# Reshaping an antibody against a DUF952 protein

The target was a DUF952 domain-containing protein from Rhodobacterales: MEIYKILRADEWSALRSQKETSGAPIDVSDGFIHFSTAAQARETAAKHFAGADGLYLAALDSDALGDALKWEVSRGDALFPHLYGPLRLSDILWCQPLPLGADGTHTFPIGFS

The starting antibody Fv, with heavy (HC) and light (LC) chains each numbered sequentially, was: VH: QVQLQQSDAELVKPGASVKISCKASGYTFNVYLMHWVKQKPEQGLEWIGYIITELGTTKYNEKFKGKATLTADKSSSTAYMQLNSLTSEDSAVYFCKMSPQGYWGQGTTLTVSS VL: DIVMTQSQKFMSTSLGNRVSVTCKASQNVEKYVAWFQQKPGQSPKTLIYSASTRHSGVPDRFTGSGSGTDFTLTINNVQSEDLAEYFCQQTYDFPRTFGGGTKLEIK

Predicted starting complex, target first:
């Protein structure tokens, strides 16, 4: 199943150069890397990245991450995929810009649910 | 058309155990929560706990720890709740509820009678 | 535990009227409130989640509003099939907790 990470430009640059990351500051603080499903990604952008430029949307295969990927329950009974381990560049299926649109919301890929 | 089919009503004696089933069908989700909810006659709803059926991960209301045990068989898409050491206070209708999708089972009536 | 209070146990109304069922949380639960309808002899049915989002297949005469501690389910143009008990639930924290219910009668 595809899962997604929204990365800031410096986070994407660091991941490319270092080949792995422990995540964003919030991921390090929480002790796991936060991902989103396709259905969750727009709300994540709106809630945590409002107005932000220079974002990237990275896609991963949750099945390929093994037992370190755990699905955990949040508010509203939302199930979020959490990675208890590093995110490796080799785990990324694709990564593309997530531009801020004229209406102040981010523009997701065509057909993105 | 998600459907949750629960097992039939049970009449049991105090001190016994019972295992209530909830079979899910008509869904396309790989990962979801199955909640269990207690409703006593003329009373409100109490949350017992959940199981993530694909993973076996559980969480319990502290009030029901030791009373309820949640399990699942993902090959048959069936969640189970076992209730132990039954007393008259356990007489209720028990519902399963799939989340976040918001679908409810039809309920299983448990009567604990001496 | 977060207490969800539905102060009115019973409400009575007539066909076509508007009725509002209220629910108060003992602490800030943001938007994480759901509403359920339970008709006599039936299981609950999900009406609203996230305070204001209608569940699939729910008529638009059912609306949810509120955030924080005060929540309202509004039923516009009440129909005979709306004879039911209505419950709120918070999904902000564990344990999940329900309001005590409000029984709606149709005159």
């Amino acid at each position: 199943m595809e899962i997604y990470k929204i990365l800031r430009a410096d986070e994407w640059s660091a991941l490319r150069s270092q080949k792995e990351t422990s995540g964003a500051p919030i991921d390090v603080s929480d002790g796991f890397i936060h991902f989103s499903t396709a259905a969750q990604a727009r709300e994540t952008a709106a809630k945590h990245f409002a107005g932000a430029d220079g974002l990237y949307l990275a896609a991963l295969d949750s099945d390929a991450l093994g037992d370190a990927l755990k699905w955990e329950v949040s508010r509203g009974d939302a199930l979020f995929p959490h990675l208890y381990g590093p995110l490796r560049l080799s785990d990324i299926l694709w990564c593309q810009p997530l531009p801020l649109g004229a209406d102040g919301t981010h523009t997701f890929p065509i057909g993105f649910s | 058309q998600v459907q949750l089919q629960q097992s039939d009503a049970e009449l049991v004696k105090p001190g016994a155990s019972v295992k209530i089933s909830c079979k899910a069908s008509g869904y396309t989700f790989n990962v979801y929560l199955m909640h269990w909810v207690k409703q006593k006659p003329e009373q409100g709803l109490e949350w017992i706990g959940y199981i993530i059926t694909e993973l076996g991960t559980t969480k319990y209301n502290e009030k029901f720890k030791g009373k309820a045990t949640l399990t699942a068989d993902k090959s048959s898409s069936t969640a189970y709740m076992q209730l132990n050491s039954l007393t008259s206070e356990d007489s209720a209708v028990y519902f399963c509820k799939m989340s976040p999708q918001g679908y409810w089972g039809q309920g299983t009536t448990l009567t604990v009678s001496s | 535990d977060i207490v969800m209070t539905q102060s009115q146990k019973f409400m009575s109304t007539s066909l076509g009227n508007r009725v509002s069922v209220t629910c108060k949380a003992s602490q800030n639960v943001e938007k994480y409130v759901a509403w359920f309808q339970q008709k006599p002899g039936q299981s609950p049915k999900t009406l609203i989640y996230s305070a204001s989002t209608r569940h699939s297949g729910v008529p638009d005469r059912f609306t949810g509003s509120g955030s924080g501690t005060d929540f309202t389910l509004t039923i516009n143009n009440v129909q005979s099939e709306d004879l039911a008990e209505y419950f709120c639930q918070q999904t902000y924290d564990f344990p999940r907790t329900f309001g005590g219910g409000t029984k709606l009668e149709i005159k």

Nothing was measured in a lab, so every structure and outcome here is a computer prediction.

## The heavy chain at target Val73 and Leu79

The first design put isoleucine in place of HC Leu33, in CDR-H1, and the modelled interface improved. Both side chains rested against target Val73, Asp77 and Leu79. Isoleucine branches closer to the backbone and may have fitted this largely hydrophobic patch better, though the unchanged partners left the reason open. Elsewhere, LC Glu30 gained a salt bridge to target Lys47. This design became the reference, the best so far, on which changes were made and judged until another surpassed it.

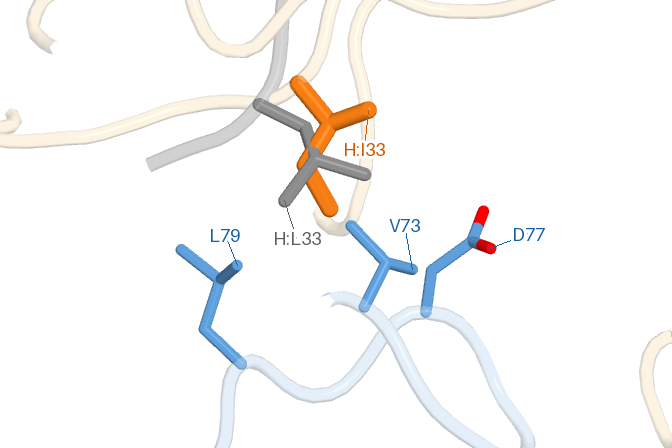
Isoleucine (new, orange) in place of HC Leu33 (old, gray), with target Val73, Asp77 and Leu79 in blue. Throughout, dashed lines are the polar contacts of just the one model drawn; the text goes by what most predictions agree on, which may be fewer bonds.

## Around the target's Arg75–Asp77 stretch

With arginine in place of LC Lys31, predicted affinity held steady. Neither residue made a lasting contact with the target from this CDR-L1 position, and the charge was the same, so there was probably little to gain or lose. The reference kept its lysine.

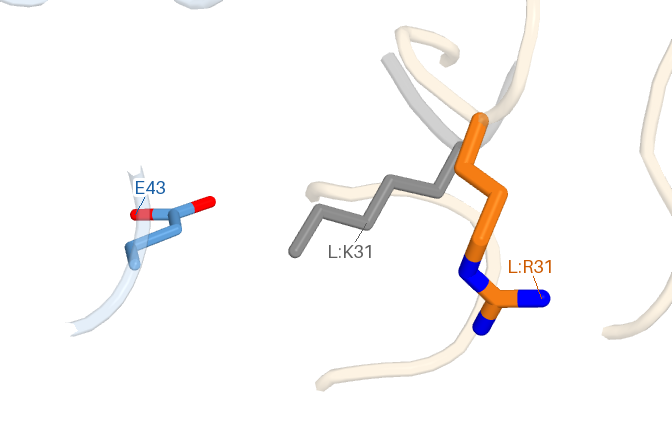
Arginine in place of LC Lys31, shown with target Glu43.

Threonine in place of HC Ser99, in CDR-H3, had a neutral predicted effect. Serine lay against target Asp77 and hydrogen-bonded to it, and threonine did the same. Both offer a hydroxyl to the acidic side chain, and the extra methyl group seemed to be tolerated without adding anything. Serine stayed.

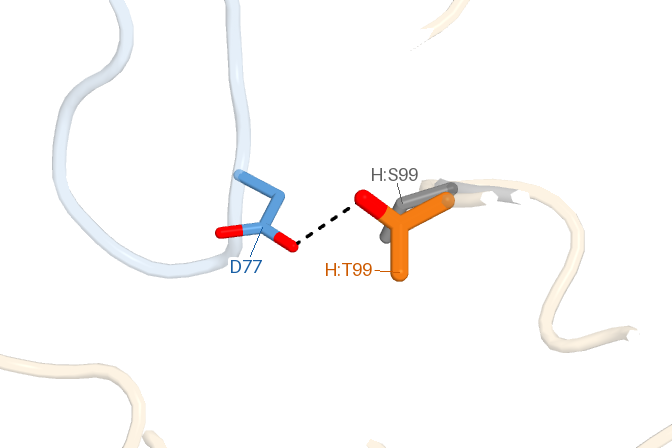
Threonine in place of HC Ser99, beside target Asp77.

The next design had serine in place of LC Tyr32, and predicted affinity fell sharply. The CDR-L1 tyrosine had covered target Arg75 and Gly76. Glycine leaves its backbone exposed, which suits a flat ring, and serine is probably too small to supply that surface. The new complex could not be modelled with confidence, so this explanation rested on the old contacts alone. The change was dropped.

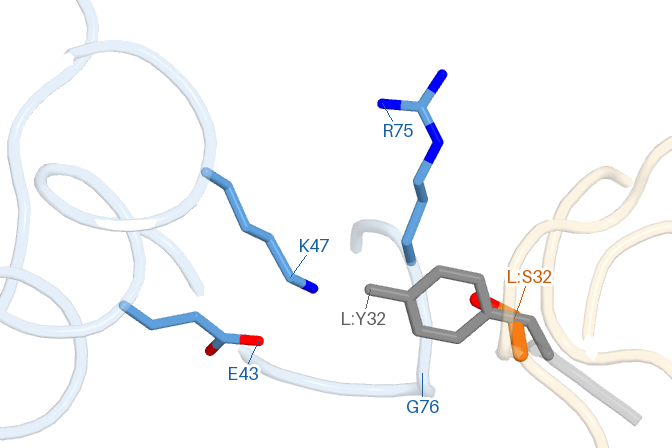
Serine in place of LC Tyr32, with target Glu43, Lys47, Arg75 and Gly76.

When glycine stood in place of LC Phe94, in CDR-L3, the predicted effect was negative. Phenylalanine had made a hydrophobic contact with target Val73. Glycine has no side chain to replace it and can also loosen a loop. Either could have mattered, but no reliable placement of the antibody emerged to tell them apart. Phenylalanine was retained.

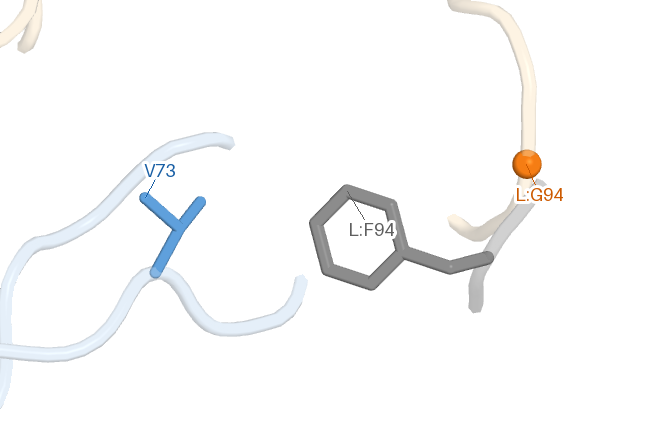
Glycine in place of LC Phe94, shown with target Val73.

## CDR-H2 and CDR-H3, from target Lys70 to Ala78

Glutamine in place of HC Leu55 raised predicted affinity. The CDR-H2 leucine had only grazed target Trp71, whereas glutamine settled against target Lys70 and Trp71 and hydrogen-bonded to the Trp71 backbone. An amide can pair with the exposed backbone groups of a strand, which a hydrocarbon side chain cannot do.

Other contacts shifted too, and may have shared in the gain. HC Val31 met target Trp71, HC Lys97 formed a salt bridge with target Asp77, and LC Thr91 gained a hydrogen bond to the backbone of target Gly76. The bridge between LC Glu30 and target Lys47 disappeared. This design, carrying HC Ile33 and Gln55, became the reference.

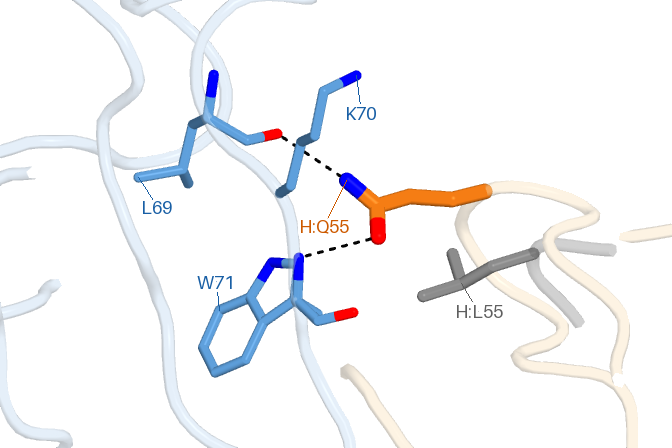
Glutamine in place of HC Leu55, with target Leu69, Lys70 and Trp71.

With tyrosine in place of HC Pro100, the modelled interface deteriorated severely. The CDR-H3 proline had made only glancing contact with target Asp77, and the much larger tyrosine merely brushed target Gly76, Asp77 and Ala78. Meanwhile, Asp77 lost its salt bridge to HC Lys97 and its packing against HC His35. Proline restricts the backbone, so its value may have been in shaping the loop for its neighbours. It stayed in the reference.

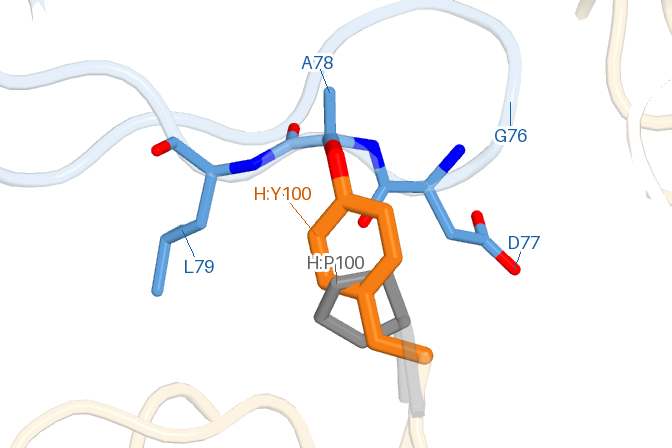
Tyrosine in place of HC Pro100, with target Gly76, Asp77, Ala78 and Leu79.

Tyrosine in place of HC Gln55 had a negative predicted effect. Like glutamine, it lay against target Lys70 and Trp71 and hydrogen-bonded to the Trp71 backbone. The losses were farther away: HC Ile52 left target Leu79, HC Lys97 lost its bridge to target Asp77, and LC Thr91 gave up a hydrogen bond to target Gly76. The return of the bridge from LC Glu30 to target Lys47 did not make up for them. Accommodating the ring may have shifted the antibody on the target, and glutamine was kept.

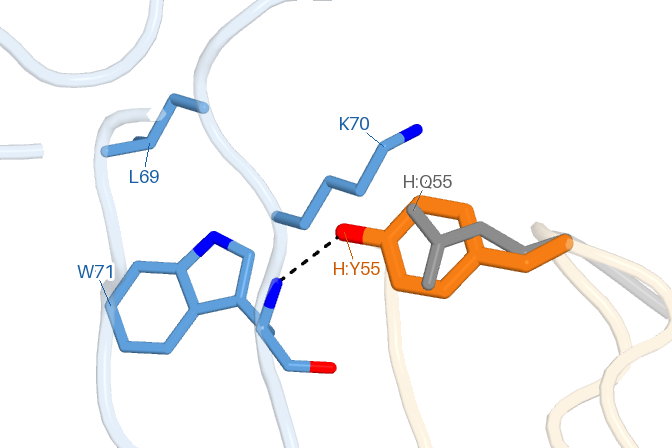
Tyrosine in place of HC Gln55, with target Leu69, Lys70 and Trp71 and the earlier antibody overlaid on the new pose.

Putting glutamate in place of HC Tyr50 left the modelled interface about as good as before. Glutamate preserved this CDR-H2 position's contact with target Val73 but brought a negative charge near target Asp77, which also exchanged packing against HC His35 for packing against LC Thr91. The ring was apparently dispensable, although the contacts did not explain why the like charges carried no clear cost. The reference kept tyrosine.

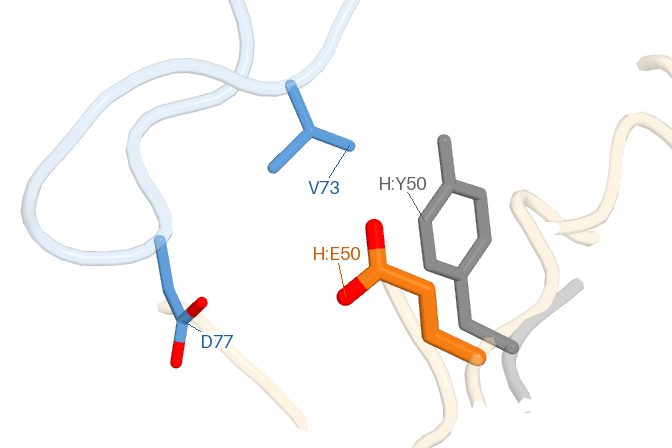
Glutamate in place of HC Tyr50, near target Val73 and Asp77.

## CDR-L3 at target Arg75

Alanine in place of LC Tyr92 made little difference to predicted affinity. Tyrosine had leaned on target Arg75 and hydrogen-bonded to it through both side chain and backbone, while alanine scarcely reached it. Those bonds may have been worth little, as often happens when water can satisfy the same polar groups. The change was not carried forward.

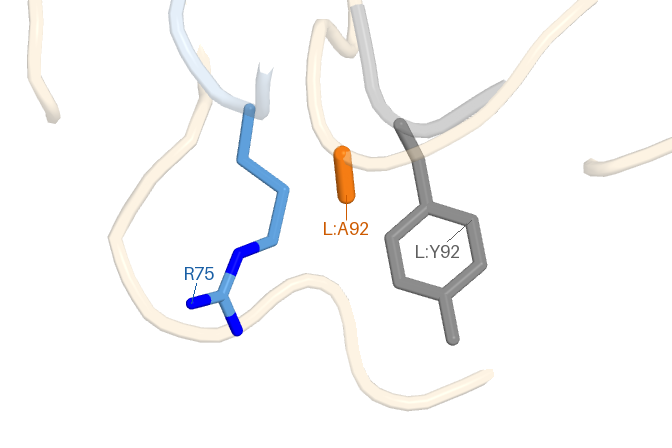
Alanine in place of LC Tyr92, beside target Arg75.

## CDR-H1 near target Met1 and Asp63

With lysine in place of HC Asn30, the predicted effect was positive. Asparagine had only skimmed target Met1, but lysine formed a salt bridge with Asp63, in a target helix. Its length and positive charge probably let it use an acidic partner that asparagine had left unengaged. Although HC Val31 lost contact with target Leu79, this design became the reference, now carrying HC Lys30, Ile33 and Gln55.

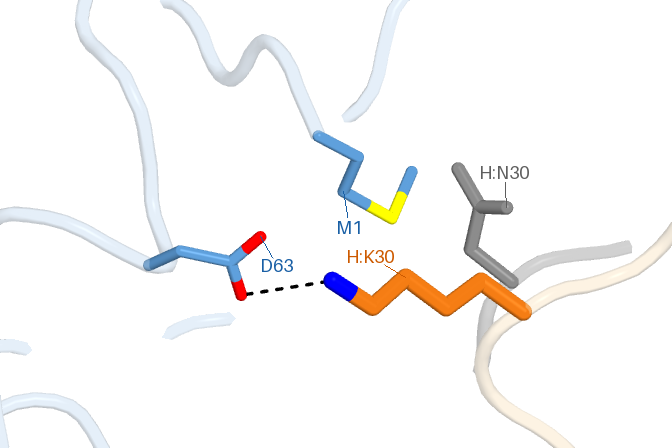
Lysine in place of HC Asn30, with target Met1 and Asp63.

## The heavy-chain loops at target Asp77 and Trp71

Valine went in place of HC Pro100, and predicted affinity fell steeply. Valine actually touched the target more than proline had, fitting against Gly76 and Asp77 and hydrogen-bonding to Asp77 through its backbone. However, HC Lys97 lost its salt bridge to that aspartate, and HC Ser99 lost both its hydrogen bond and its packing there. The new contacts seemed a poor trade for those of the neighbours, and the change was discarded.

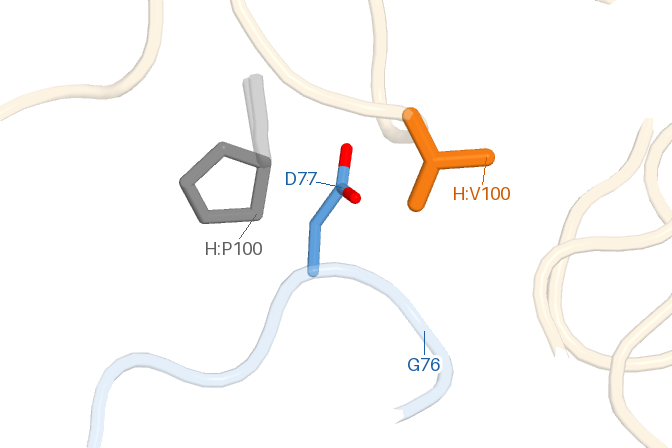
Valine in place of HC Pro100, with target Gly76 and Asp77 and the earlier antibody overlaid on the new pose.

In the design with aspartate in place of HC Gln55, the modelled interface deteriorated. Aspartate still hydrogen-bonded to the backbone of target Trp71 but no longer nestled against that residue. HC Ile52 lost target Val73, HC Val31 regained target Leu79, and HC Glu54 ended up close to the similarly charged target Asp63. Shorter reach and less favorable charge may both have contributed. Glutamine remained, and as with tyrosine, the hydrogen bond alone had not been enough to match it.

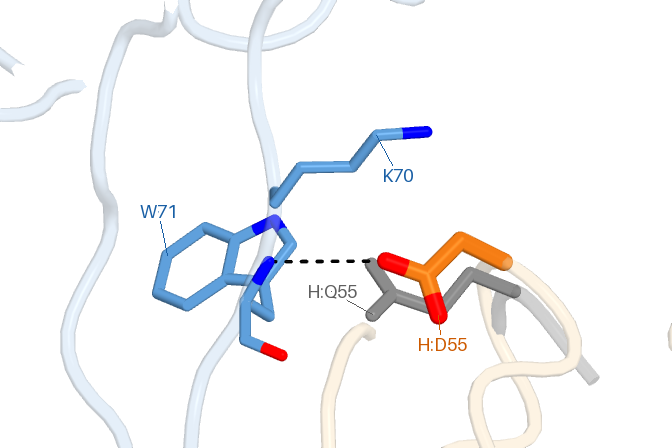
Aspartate in place of HC Gln55, with target Lys70 and Trp71.

Leucine in place of HC Pro100 had a strongly negative predicted effect. It pressed against target Asp77 more than proline had, but that aspartate lost its HC Lys97 bridge and HC His35 packing, and LC Thr91 lost a hydrogen bond to target Gly76. New contacts from HC Val31 to target Leu79 and from HC Gln55 to the backbone of target Leu69 did not compensate. Tyrosine, valine and leucine had all broken the Lys97 bridge, suggesting that proline's compact, rigid ring kept the loop arranged around Asp77. The reference was unchanged.

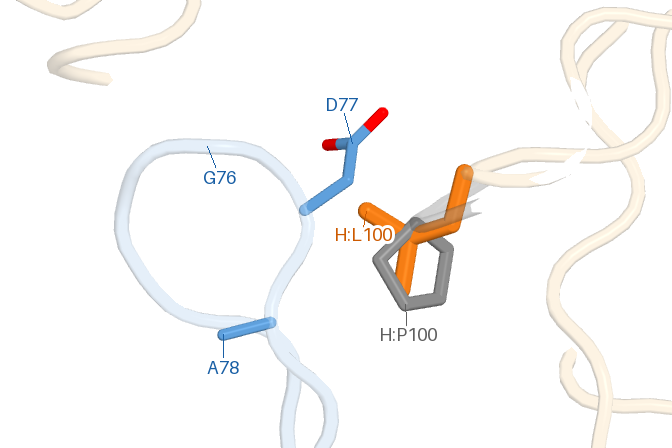
Leucine in place of HC Pro100, with target Gly76, Asp77 and Ala78.

## The CDR3 loops along target Arg75 to Ala78

With leucine in place of LC Tyr92, predicted affinity stayed level. Leucine rested against target Arg75 without tyrosine's hydrogen bonds, and LC Thr91 lost a hydrogen bond to the backbone of target Gly76. Together with the alanine result, this suggested that the position needed neither a ring nor a hydroxyl. The reference retained tyrosine.

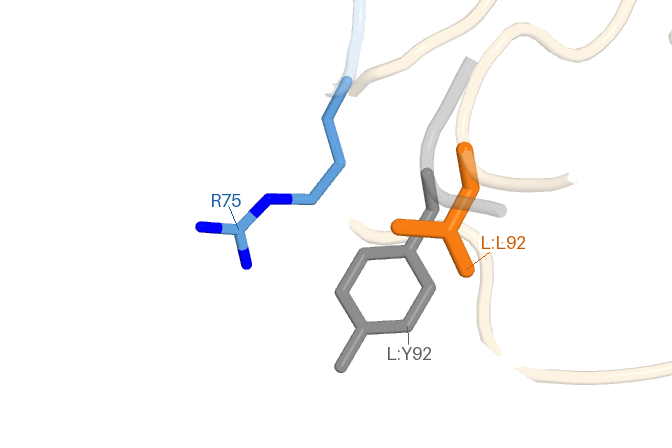
Leucine in place of LC Tyr92, beside target Arg75.

Tyrosine in place of HC Ser99 lowered predicted affinity. Serine had hydrogen-bonded to target Asp77, whereas tyrosine bonded to the backbone of target Gly76 and lay across Asp77 and Ala78. Asp77 lost its HC Lys97 bridge and HC His35 packing, and LC Thr91 lost a hydrogen bond to Gly76. Since threonine had been tolerated, the position appeared to suit a hydroxyl on a short side chain. The change was not kept.

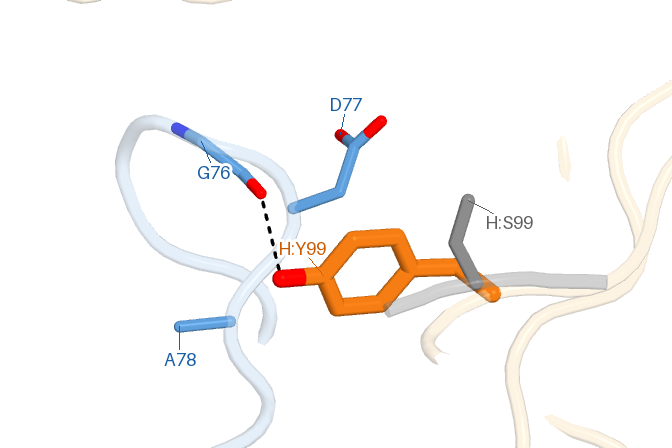
Tyrosine in place of HC Ser99, with target Gly76, Asp77 and Ala78.

## The whole interface

The best design combined lysine in place of HC Asn30, isoleucine in place of HC Leu33 and glutamine in place of HC Leu55. Its modelled interface improved greatly over the start and was predicted with moderate confidence.

Its sequence was: VH: QVQLQQSDAELVKPGASVKISCKASGYTFKVYIMHWVKQKPEQGLEWIGYIITEQGTTKYNEKFKGKATLTADKSSSTAYMQLNSLTSEDSAVYFCKMSPQGYWGQGTTLTVSS VL: DIVMTQSQKFMSTSLGNRVSVTCKASQNVEKYVAWFQQKPGQSPKTLIYSASTRHSGVPDRFTGSGSGTDFTLTINNVQSEDLAEYFCQQTYDFPRTFGGGTKLEIK

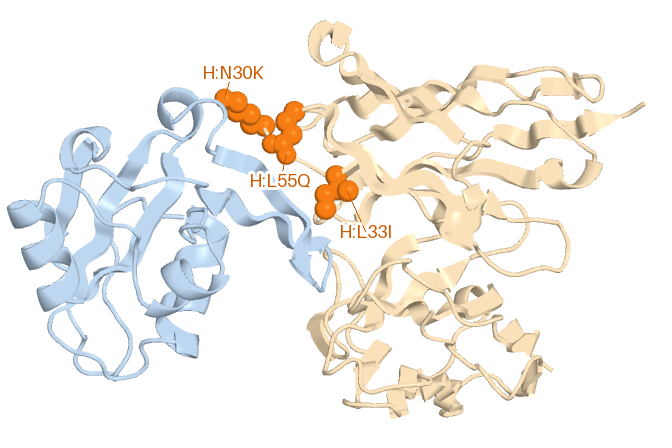
The final complex, with the target in pale blue, the antibody in pale orange and the changed side chains as orange spheres.

The predictions favored a binder that surrounded target Asp77 with positive charges and hydrogen-bond partners: HC Lys97 and LC Arg96 for salt bridges, along with HC His35 and a small hydroxyl residue, serine or threonine, at HC 99. They strongly favored proline at HC 100, however little it touched the target. Nearby, target Arg75 and Gly76 were better served by the ring of LC Tyr32 than by serine, with LC Thr91 bonding to the glycine's backbone.

Target Val73 and Leu79 formed a hydrophobic patch, covered by HC Ile33, HC Ile52 and LC Phe94. Beyond it, the predictions favored glutamine's neutral amide at HC 55, to both bond to and lie against target Trp71, and a long, positive side chain at HC 30 for target Asp63. LC 31, LC 92 and HC 50 tolerated the replacements tried, without benefit.

The predictions argued against stripping the rings from LC 32 or LC 94, placing tyrosine or aspartate at HC 55, and putting bulkier side chains at HC 99 or HC 100, where new contacts came at the expense of the network around target Asp77.